# Fitting a minibinder to a hemerythrin-like protein

How does a small protein hold on to a surface that is partly greasy and partly charged? This site, on a hemerythrin-like domain-containing protein from Kushneria, sets alanines and leucines among histidines and arginines. A binder has to cover the nonpolar surface while leaving the charges access to water or a partner.

Our binder has 70 residues. Each variant makes one or two swaps in the template, the best binder so far. All structures and outcomes here come from computer prediction, with nothing measured at the bench.

Target: MLKLTQLRQDHAHMARLLHVLSLQHRYLVTGERPSFRLMREACDYIMDYMNDYIVPLETLCGNRLTERGAHSGQEVCELAGEYRELRQRLRHLEDDLDNILMDAIMPMTLFGERLKAYLDAHRHVLRIEREHLFPLLDAGMDEKEYVELRDTLPLQARTQLVRLQQEYPDLYAEFRDIRPAVA

Starting binder: MSAFWTKEEFQRYALSFVRDIIENDDDEDAELLLELGDVFSELADETGAATPEIKEARRAALAKLERSAR

Here is the predicted structure of the unmutated complex.
């Protein structure tokens, strides 16, 4: 069975963004100074990545499968709906970060708990997608068809790495550059 | 976005997730890091970038987390 490579690349892109946030979360918890501006940019970019690319593409895939009479099409569309709670959590984090960046009162313990809750929620969605979405799409379409659906999206939506590079150069630098503690 | 990560970059990212677990005791995000590492490891397998080092690091990270679980 041939696995959809672009689907997995899109998820690896998200996984790297979550890694950047998890590093900031560890700094916060260990008493080191995180970059709140970097986190704010990550929340913005992830929100747009979900709204403009991931969810529309998964919905297109579900609709295509339904048009073919495949029972899996409805399940794919329902899985795309899992991102709705993540959007709400991200908006709350953005509000928290805006307060922090404006030197308003924001308890760091509360912010840390909300950041952790978001990271856990997104991990759950990634697991659901790998366990349920990936097999459904792998069985229901091939790489050419998946890429054709992606290509119906607006150009900016389907060029998310270019957008990261242009709009969030500091986040892009962190996204592309791993300075591991290992020598 | 096709070739944004080289084979070497995939390998480094796949390792970085599990190495963070190994090098940082009691990381609250260890389960997330395992999940993220598995995303990259699966793609590395598909593109021929997988290495024994990645698999061994994952085993070490899992063993650490099992020792820490209560």
């Amino acid at each position: 069975m041939l696995k959809l490579t672009q689907l997995r690349q899109d998820h690896a892109h998200m996984a790297r963004l979550l890694h950047v946030l998890s590093l900031q979360h560890r700094y916060l918890v260990t008493g080191e100074r995180p970059s709140f501006r970097l986190m704010r940019e990550a929340c913005d970019y992830i929100m747009d990545y979900m709204n403009d690319y991931i969810v529309p593409l998964e919905t297109l895939c579900g609709n295509r499968l339904t048009e073919r009479g495949a029972h899996s099409g409805q399940e794919v569309c329902e899985l795309a709906g899992e991102y709705r709670e993540l959007r709400q959590r991200l908006r709350h984090l953005e509000d928290d970060l805006d307060n922090i960046l404006m030197d308003a009162i924001m308890p760091m313990t509360l912010f840390g708990e909300r950041l952790k809750a978001y990271l856990d929620a997104h991990r759950h969605v990634l697991r659901i997608e790998r366990e349920h979405l990936f097999p459904l799409l792998d069985a229901g379409m091939d790489e050419k068809e998946y890429v054709e659906l992606r290509d119906t999206l607006p150009l900016q939506a389907r060029t998310q790495l270019v957008r990261l590079q242009q709009e969030y150069p500091d986040l892009y630098a962190e996204f592309r550059d791993i300075r591991p503690a290992v020598a | 976005m096709s070739a944004f990560w080289t084979k070497e970059e995939f390998q480094r990212y796949a390792l970085s997730f599990v190495r963070d677990i190994i090098e940082n005791d009691d990381d609250e995000d260890a389960e997330l890091l395992l999940e993220l590492g598995d995303v990259f490891s699966e793609l590395a397998d598909e593109t021929g970038a997988a290495t024994p080092e990645i698999k061994e690091a994952r085993r070490a990270a899992l063993a650490k987390l099992e020792r820490s679980a209560r």

## Serine in place of Ala3

Ala3, in the binder's opening loop, has no steady contact with the target. Predicted affinity increases with serine, and this variant becomes the template. Ser3 only grazes target Gln9, which does little to explain the gain.

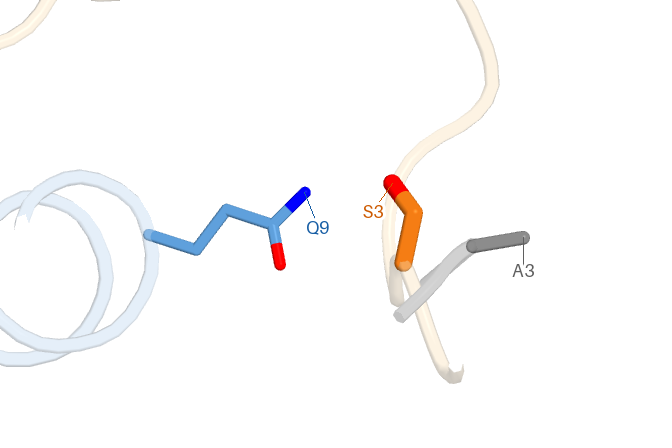
Serine in place of Ala3 near target Gln9, with the old side chain gray, the new one orange and target residues blue. Dashes in these pictures mark polar contacts in a single prediction; the text counts only contacts that most of the models share.

## Phenylalanine in place of Leu32, leucine in place of Val39

On the binder's second helix, Leu32 rests against target Leu119 and Arg123, and Val39 against target His11, Ala12 and Ala15. Enlarging both is computed to be strongly unfavorable. Phe32 loses target Leu119, while Leu39 trades target Ala15 for Arg8. Extra bulk may unseat the helix, though either swap could be responsible.

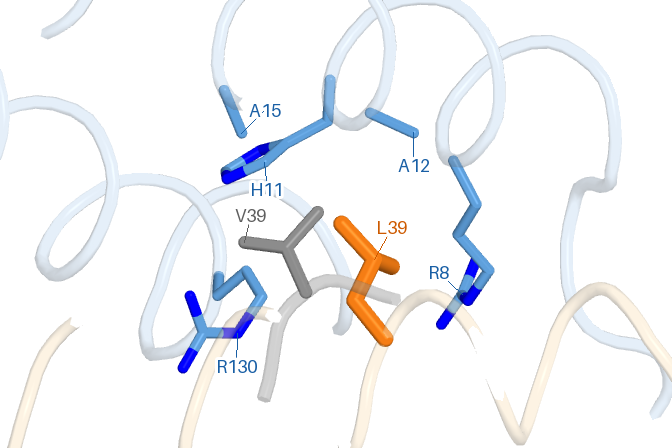
Leucine in place of Val39, with target Arg8, His11, Ala12 and Ala15.

## Phenylalanine in place of Leu36, isoleucine in place of Val39

Leu36, a helical turn from Val39, covers target Ala15, Leu18 and His19. With both swapped, predicted affinity decreases sharply. Phe36 leaves target Ala15 and His19 for Arg123 and Leu126, and Ile39 also reaches target Leu126. The enlarged neighbors may be competing for room.

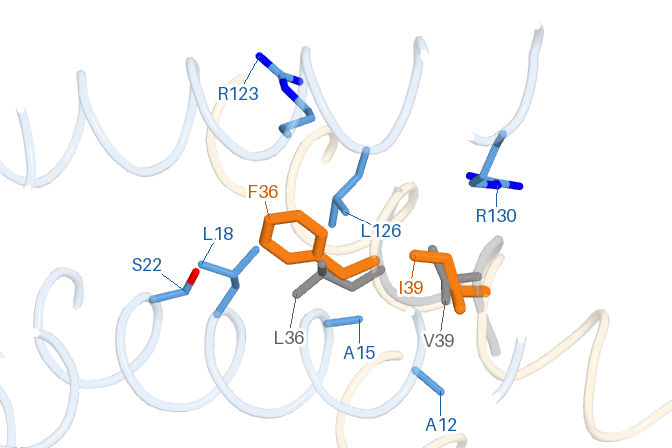
Phenylalanine in place of Leu36 and isoleucine in place of Val39, with target Ala15, Leu18 and Leu126.

## Lysine in place of Arg12, serine in place of Val39

Arg12, on the first helix, brushes target Ile178, while Val39 covers target alanines. This pair is computed to be unfavorable. Lys12 makes only glancing contacts, and Ser39 scarcely reaches target Ala12 and Ala15. Lost nonpolar packing is a plausible cause, although the swaps are not separated.

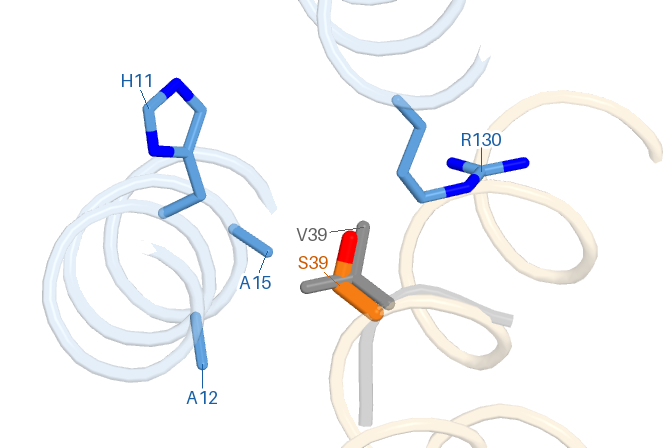
Serine in place of Val39, with target His11, Ala12 and Ala15.

## Methionine in place of Phe4, glycine in place of Leu36

Phe4, in the opening loop, touches target Leu161, and Leu36 lies against target Ala15, Leu18 and His19. Predicted affinity decreases steeply, and the binder cannot be placed reliably. Glycine removes a side chain and tends to loosen helices, but losing the Phe4 ring could also matter.

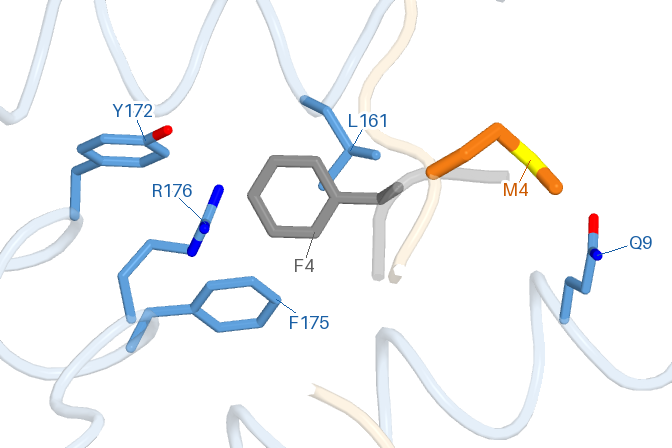
Methionine in place of Phe4, overlaid on the template's pose, with target Leu161, Tyr172 and Phe175.

## Lysine in place of Glu31

Glu31, on the second helix, forms a salt bridge with target Arg123. Reversing its charge is computed to be unfavorable. Lys31 finds no lasting partner, probably because a positive side chain cannot pair with arginine as the acid does.

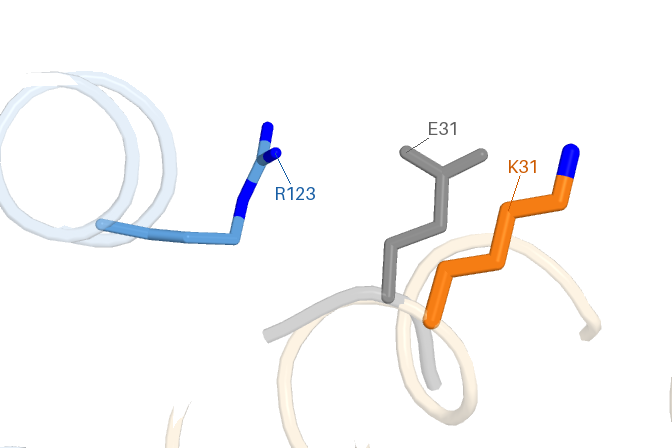
Lysine in place of Glu31, with target Arg123.

## Arginine in place of Ser3, glutamate in place of Phe17

Ser3 grazes target Gln9, and Phe17, on the first helix, leans on target His19. The variant shows a large decrease in predicted affinity, with no dependable binding pose. Replacing an interface ring with a charge may be costly, though Arg3 could contribute.

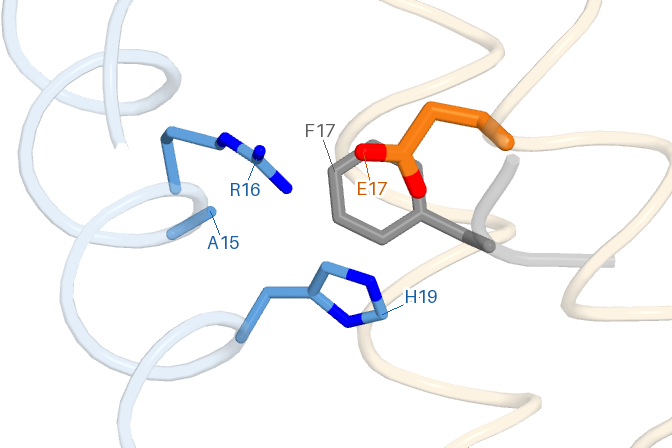
Glutamate in place of Phe17, with target Ala15, Arg16 and His19.

## Tryptophan in place of Asn24

Asn24, in the loop between the first two helices, touches target Arg26. Tryptophan is computed to be highly unfavorable. It adds contacts with target Ser22 and Leu23, but binder Asp27 loses its salt bridge to target Arg26, and binder Glu28 leaves target His25 and Val29. The ring seems to gain contact at the loop's expense.

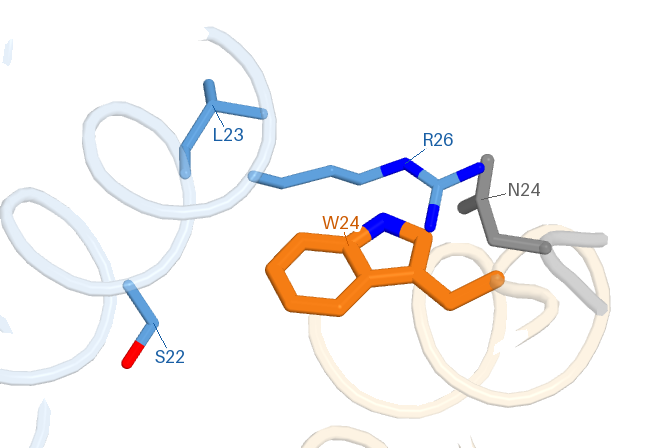
Tryptophan in place of Asn24, with target Ser22, Leu23 and Arg26.

## Aspartate in place of Asn24

This swap keeps the size of Asn24 and puts a negative charge beside its partner, target Arg26. Predicted affinity decreases greatly, and the pose is too uncertain to show why. Perhaps this already acidic loop needs a small, neutral residue to hold its shape.

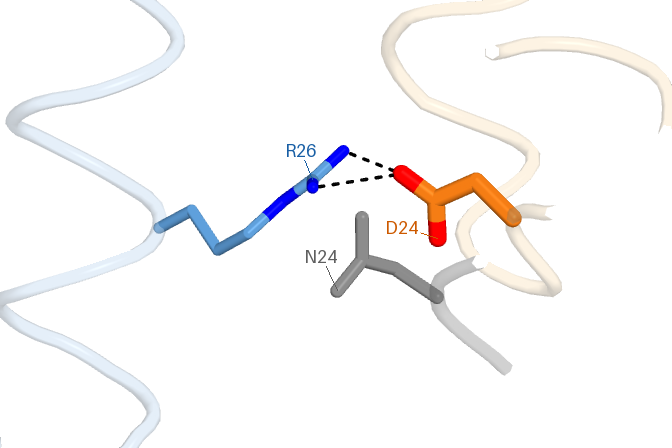
Aspartate in place of Asn24, with target Arg26.

## Isoleucine in place of Glu42

Glu42, on the second helix, forms salt bridges with target Arg8 and Arg130. The swap is computed to be very unfavorable, leaving no trustworthy pose. A likely reason is that isoleucine offers nothing to balance those positive charges.

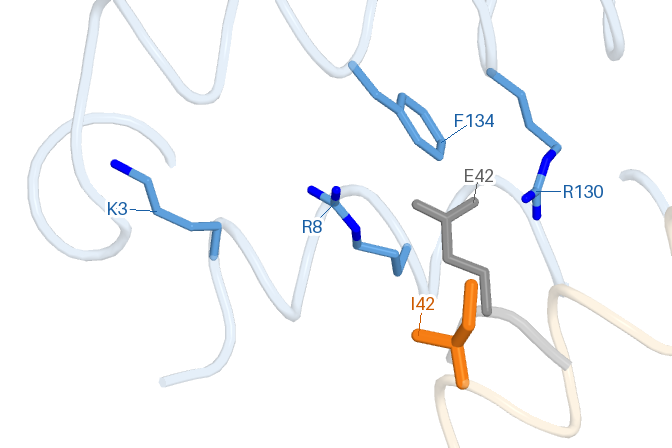
Isoleucine in place of Glu42, with target Arg8 and Arg130.

## Glycine in place of Arg12

Arg12 makes only slight contact with target Ile178. With glycine, predicted affinity decreases sharply and the binder's placement becomes uncertain. So light a contact hardly explains this, but glycine may destabilize the first helix.

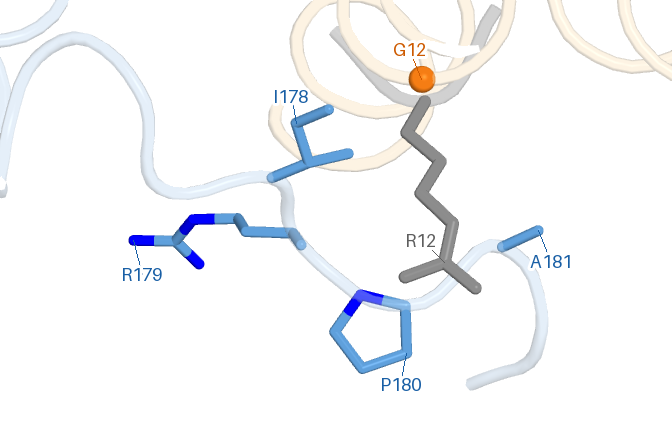
Glycine in place of Arg12, with target Ile178 and Pro180.

## Tryptophan in place of Glu28

In the acidic loop, Glu28 lies against target His25 and Val29, and its backbone hydrogen-bonds to target Lys116. Tryptophan here is computed to be strongly unfavorable. No reliable pose emerges, so crowding by the rigid ring is only a guess.

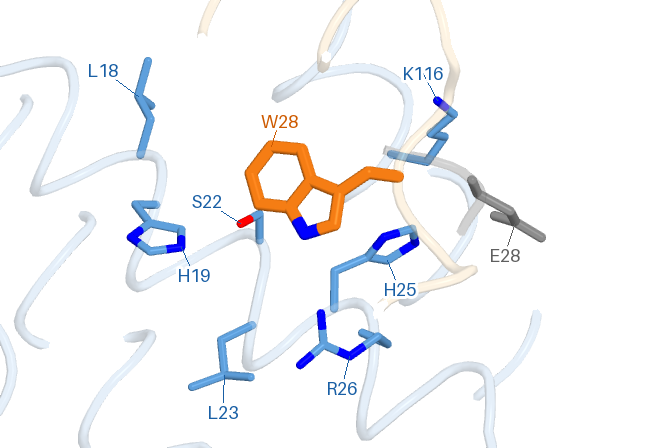
Tryptophan in place of Glu28, overlaid on the template's pose, with target His25, Arg26 and Lys116.

## Aspartate in place of Glu31, arginine in place of Lys55

Glu31 pairs with target Arg123, while Lys55, on the third helix, has no steady target contact. Both swaps preserve charge. Predicted affinity decreases steeply. Asp31 still touches the arginine but loses the salt bridge, apparently for lack of reach, and Arg55 stays unengaged. These contacts do not explain why the loss exceeds that with Lys31.

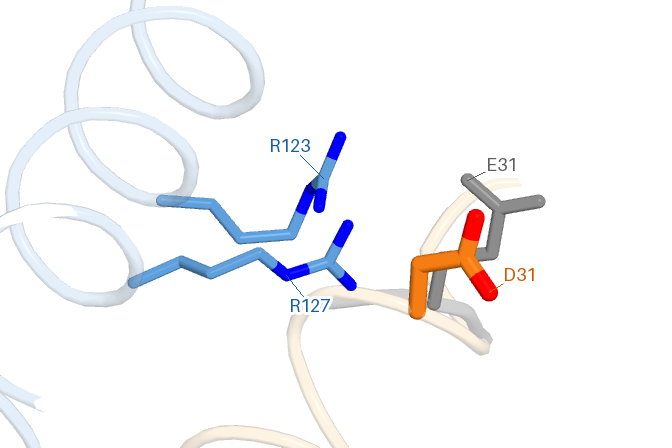
Aspartate in place of Glu31, with target Arg123 and Arg127.

## Phenylalanine in place of Leu32

Leu32, which contacts target Leu119 and Arg123, is now swapped alone. The change is computed to be highly unfavorable. Phe32 keeps both partners and adds target Ser22, but the binder's acidic loop loses contacts with target His25, Arg26 and Val29. The ring may displace that loop, and this swap could suffice to explain the earlier loss alongside Leu39.

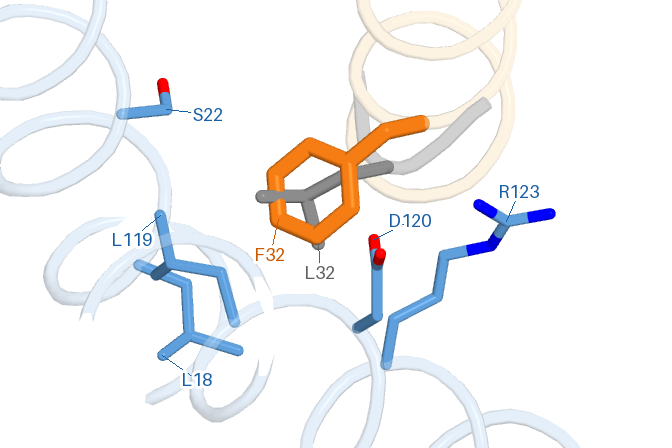
Phenylalanine in place of Leu32, with target Ser22, Leu119 and Arg123.

## Methionine in place of Phe17, tyrosine in place of Leu36

Phe17 and Leu36 meet target His19 from different helices. Swapping both brings a large decrease in predicted affinity and an unreliable pose. Burying tyrosine's hydroxyl may be costly, as may losing the Phe17 ring.

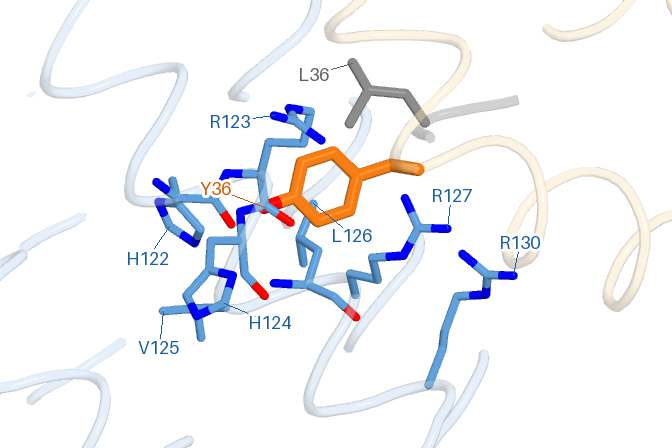
Tyrosine in place of Leu36, overlaid on the template's pose, with target Arg123, Leu126 and Arg130.

## Aspartate in place of Glu42, serine in place of Glu46

Toward the end of the second helix, Glu42 pairs with target Arg8 and Arg130, and Glu46 touches target Lys3. The combination is computed to be favorable, and both swaps join the template. Asp42 keeps the bridge to target Arg130, both new residues touch target Leu2, and Ser46 hydrogen-bonds to target Thr5. Shorter side chains may let the helix settle closer, though neither swap can be credited alone.

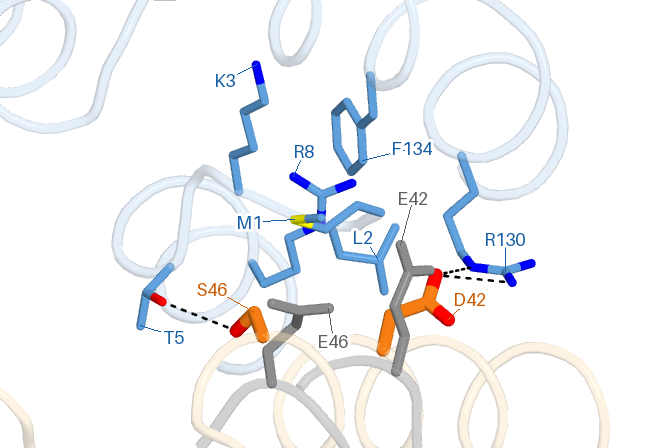
Aspartate in place of Glu42 and serine in place of Glu46, with target Leu2, Thr5 and Arg130.

## Phenylalanine in place of Tyr13, tryptophan in place of Glu23

On the first helix, Tyr13 hydrogen-bonds to target Arg16 and the backbone of target Phe175 and Asp177, while Glu23 touches target Val182. Predicted affinity decreases. Trp23 keeps the valine contact, and Phe13 still packs but makes none of those hydrogen bonds. The missing hydroxyl is a reasonable suspect, though it is not tested alone.

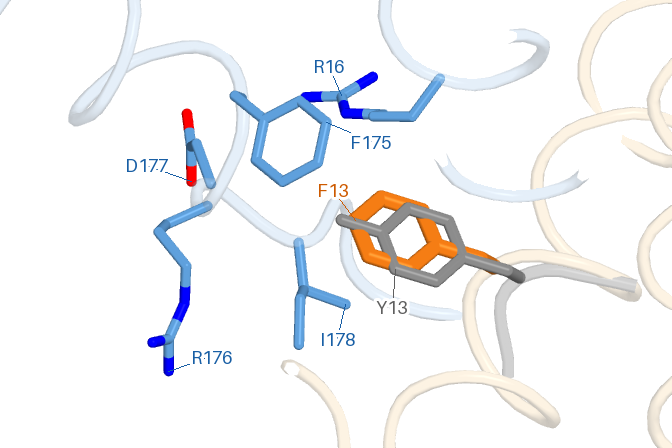
Phenylalanine in place of Tyr13, with target Arg16, Phe175 and Asp177.

## Phenylalanine in place of Leu36, valine in place of Thr47

Leu36 covers target Ala15, Leu18 and His19, and Thr47, farther along the helix, touches target Thr5. Predicted affinity increases, and both swaps are kept. Each new residue retains its predecessor's partners, perhaps with a snugger nonpolar fit. Phe36 earlier fared badly beside Ile39 on a different template, so its effect may depend on its neighbors, or Val47 may supply the gain.

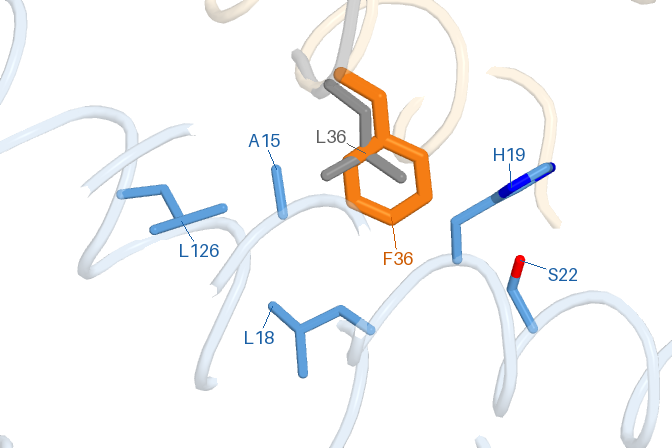
Phenylalanine in place of Leu36, with target Ala15, Leu18 and His19.

## The resulting design

The best design overall carries Ser3, Phe36, Asp42, Ser46 and Val47. Its modelled interface is confident, and its predicted affinity is far above that of the start.

Final binder: MSSFWTKEEFQRYALSFVRDIIENDDDEDAELLLEFGDVFSDLADSVGAATPEIKEARRAALAKLERSAR

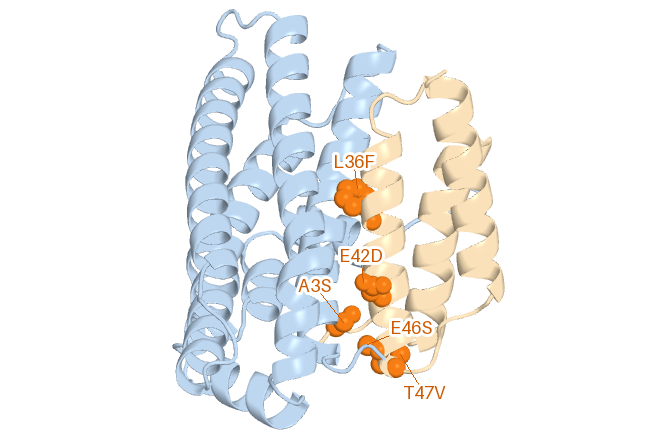
The final complex, with the target pale blue, the binder pale orange and the changed side chains as orange spheres.

## What this target wants from a binder

The predictions favor a closely fitted nonpolar face on the binder's second helix: leucine at 32, valine at 39, and phenylalanine or leucine at 36, over target Ala15, Leu18 and His19. The binder's aromatic Phe4, Trp5, Tyr13 and Phe17 extend the contact toward the target's C-terminal stretch.

Around that face, they favor acids with suitable reach: Glu31 for target Arg123, and Glu35 and Asp42 near target Arg130. The connecting loop does best as it starts, with Asn24 and Glu28 intact and Asp27 and Asp29 pairing with target Arg26 and Lys116. Near target Thr5, small polar Ser46 and nonpolar Val47 are favored, each as part of a pair of swaps.

The predictions argue against glycine in the contacting helices, big rings at binder positions 24, 28 and 32, an extra acid at 24, and removing the acids at 31 or 42.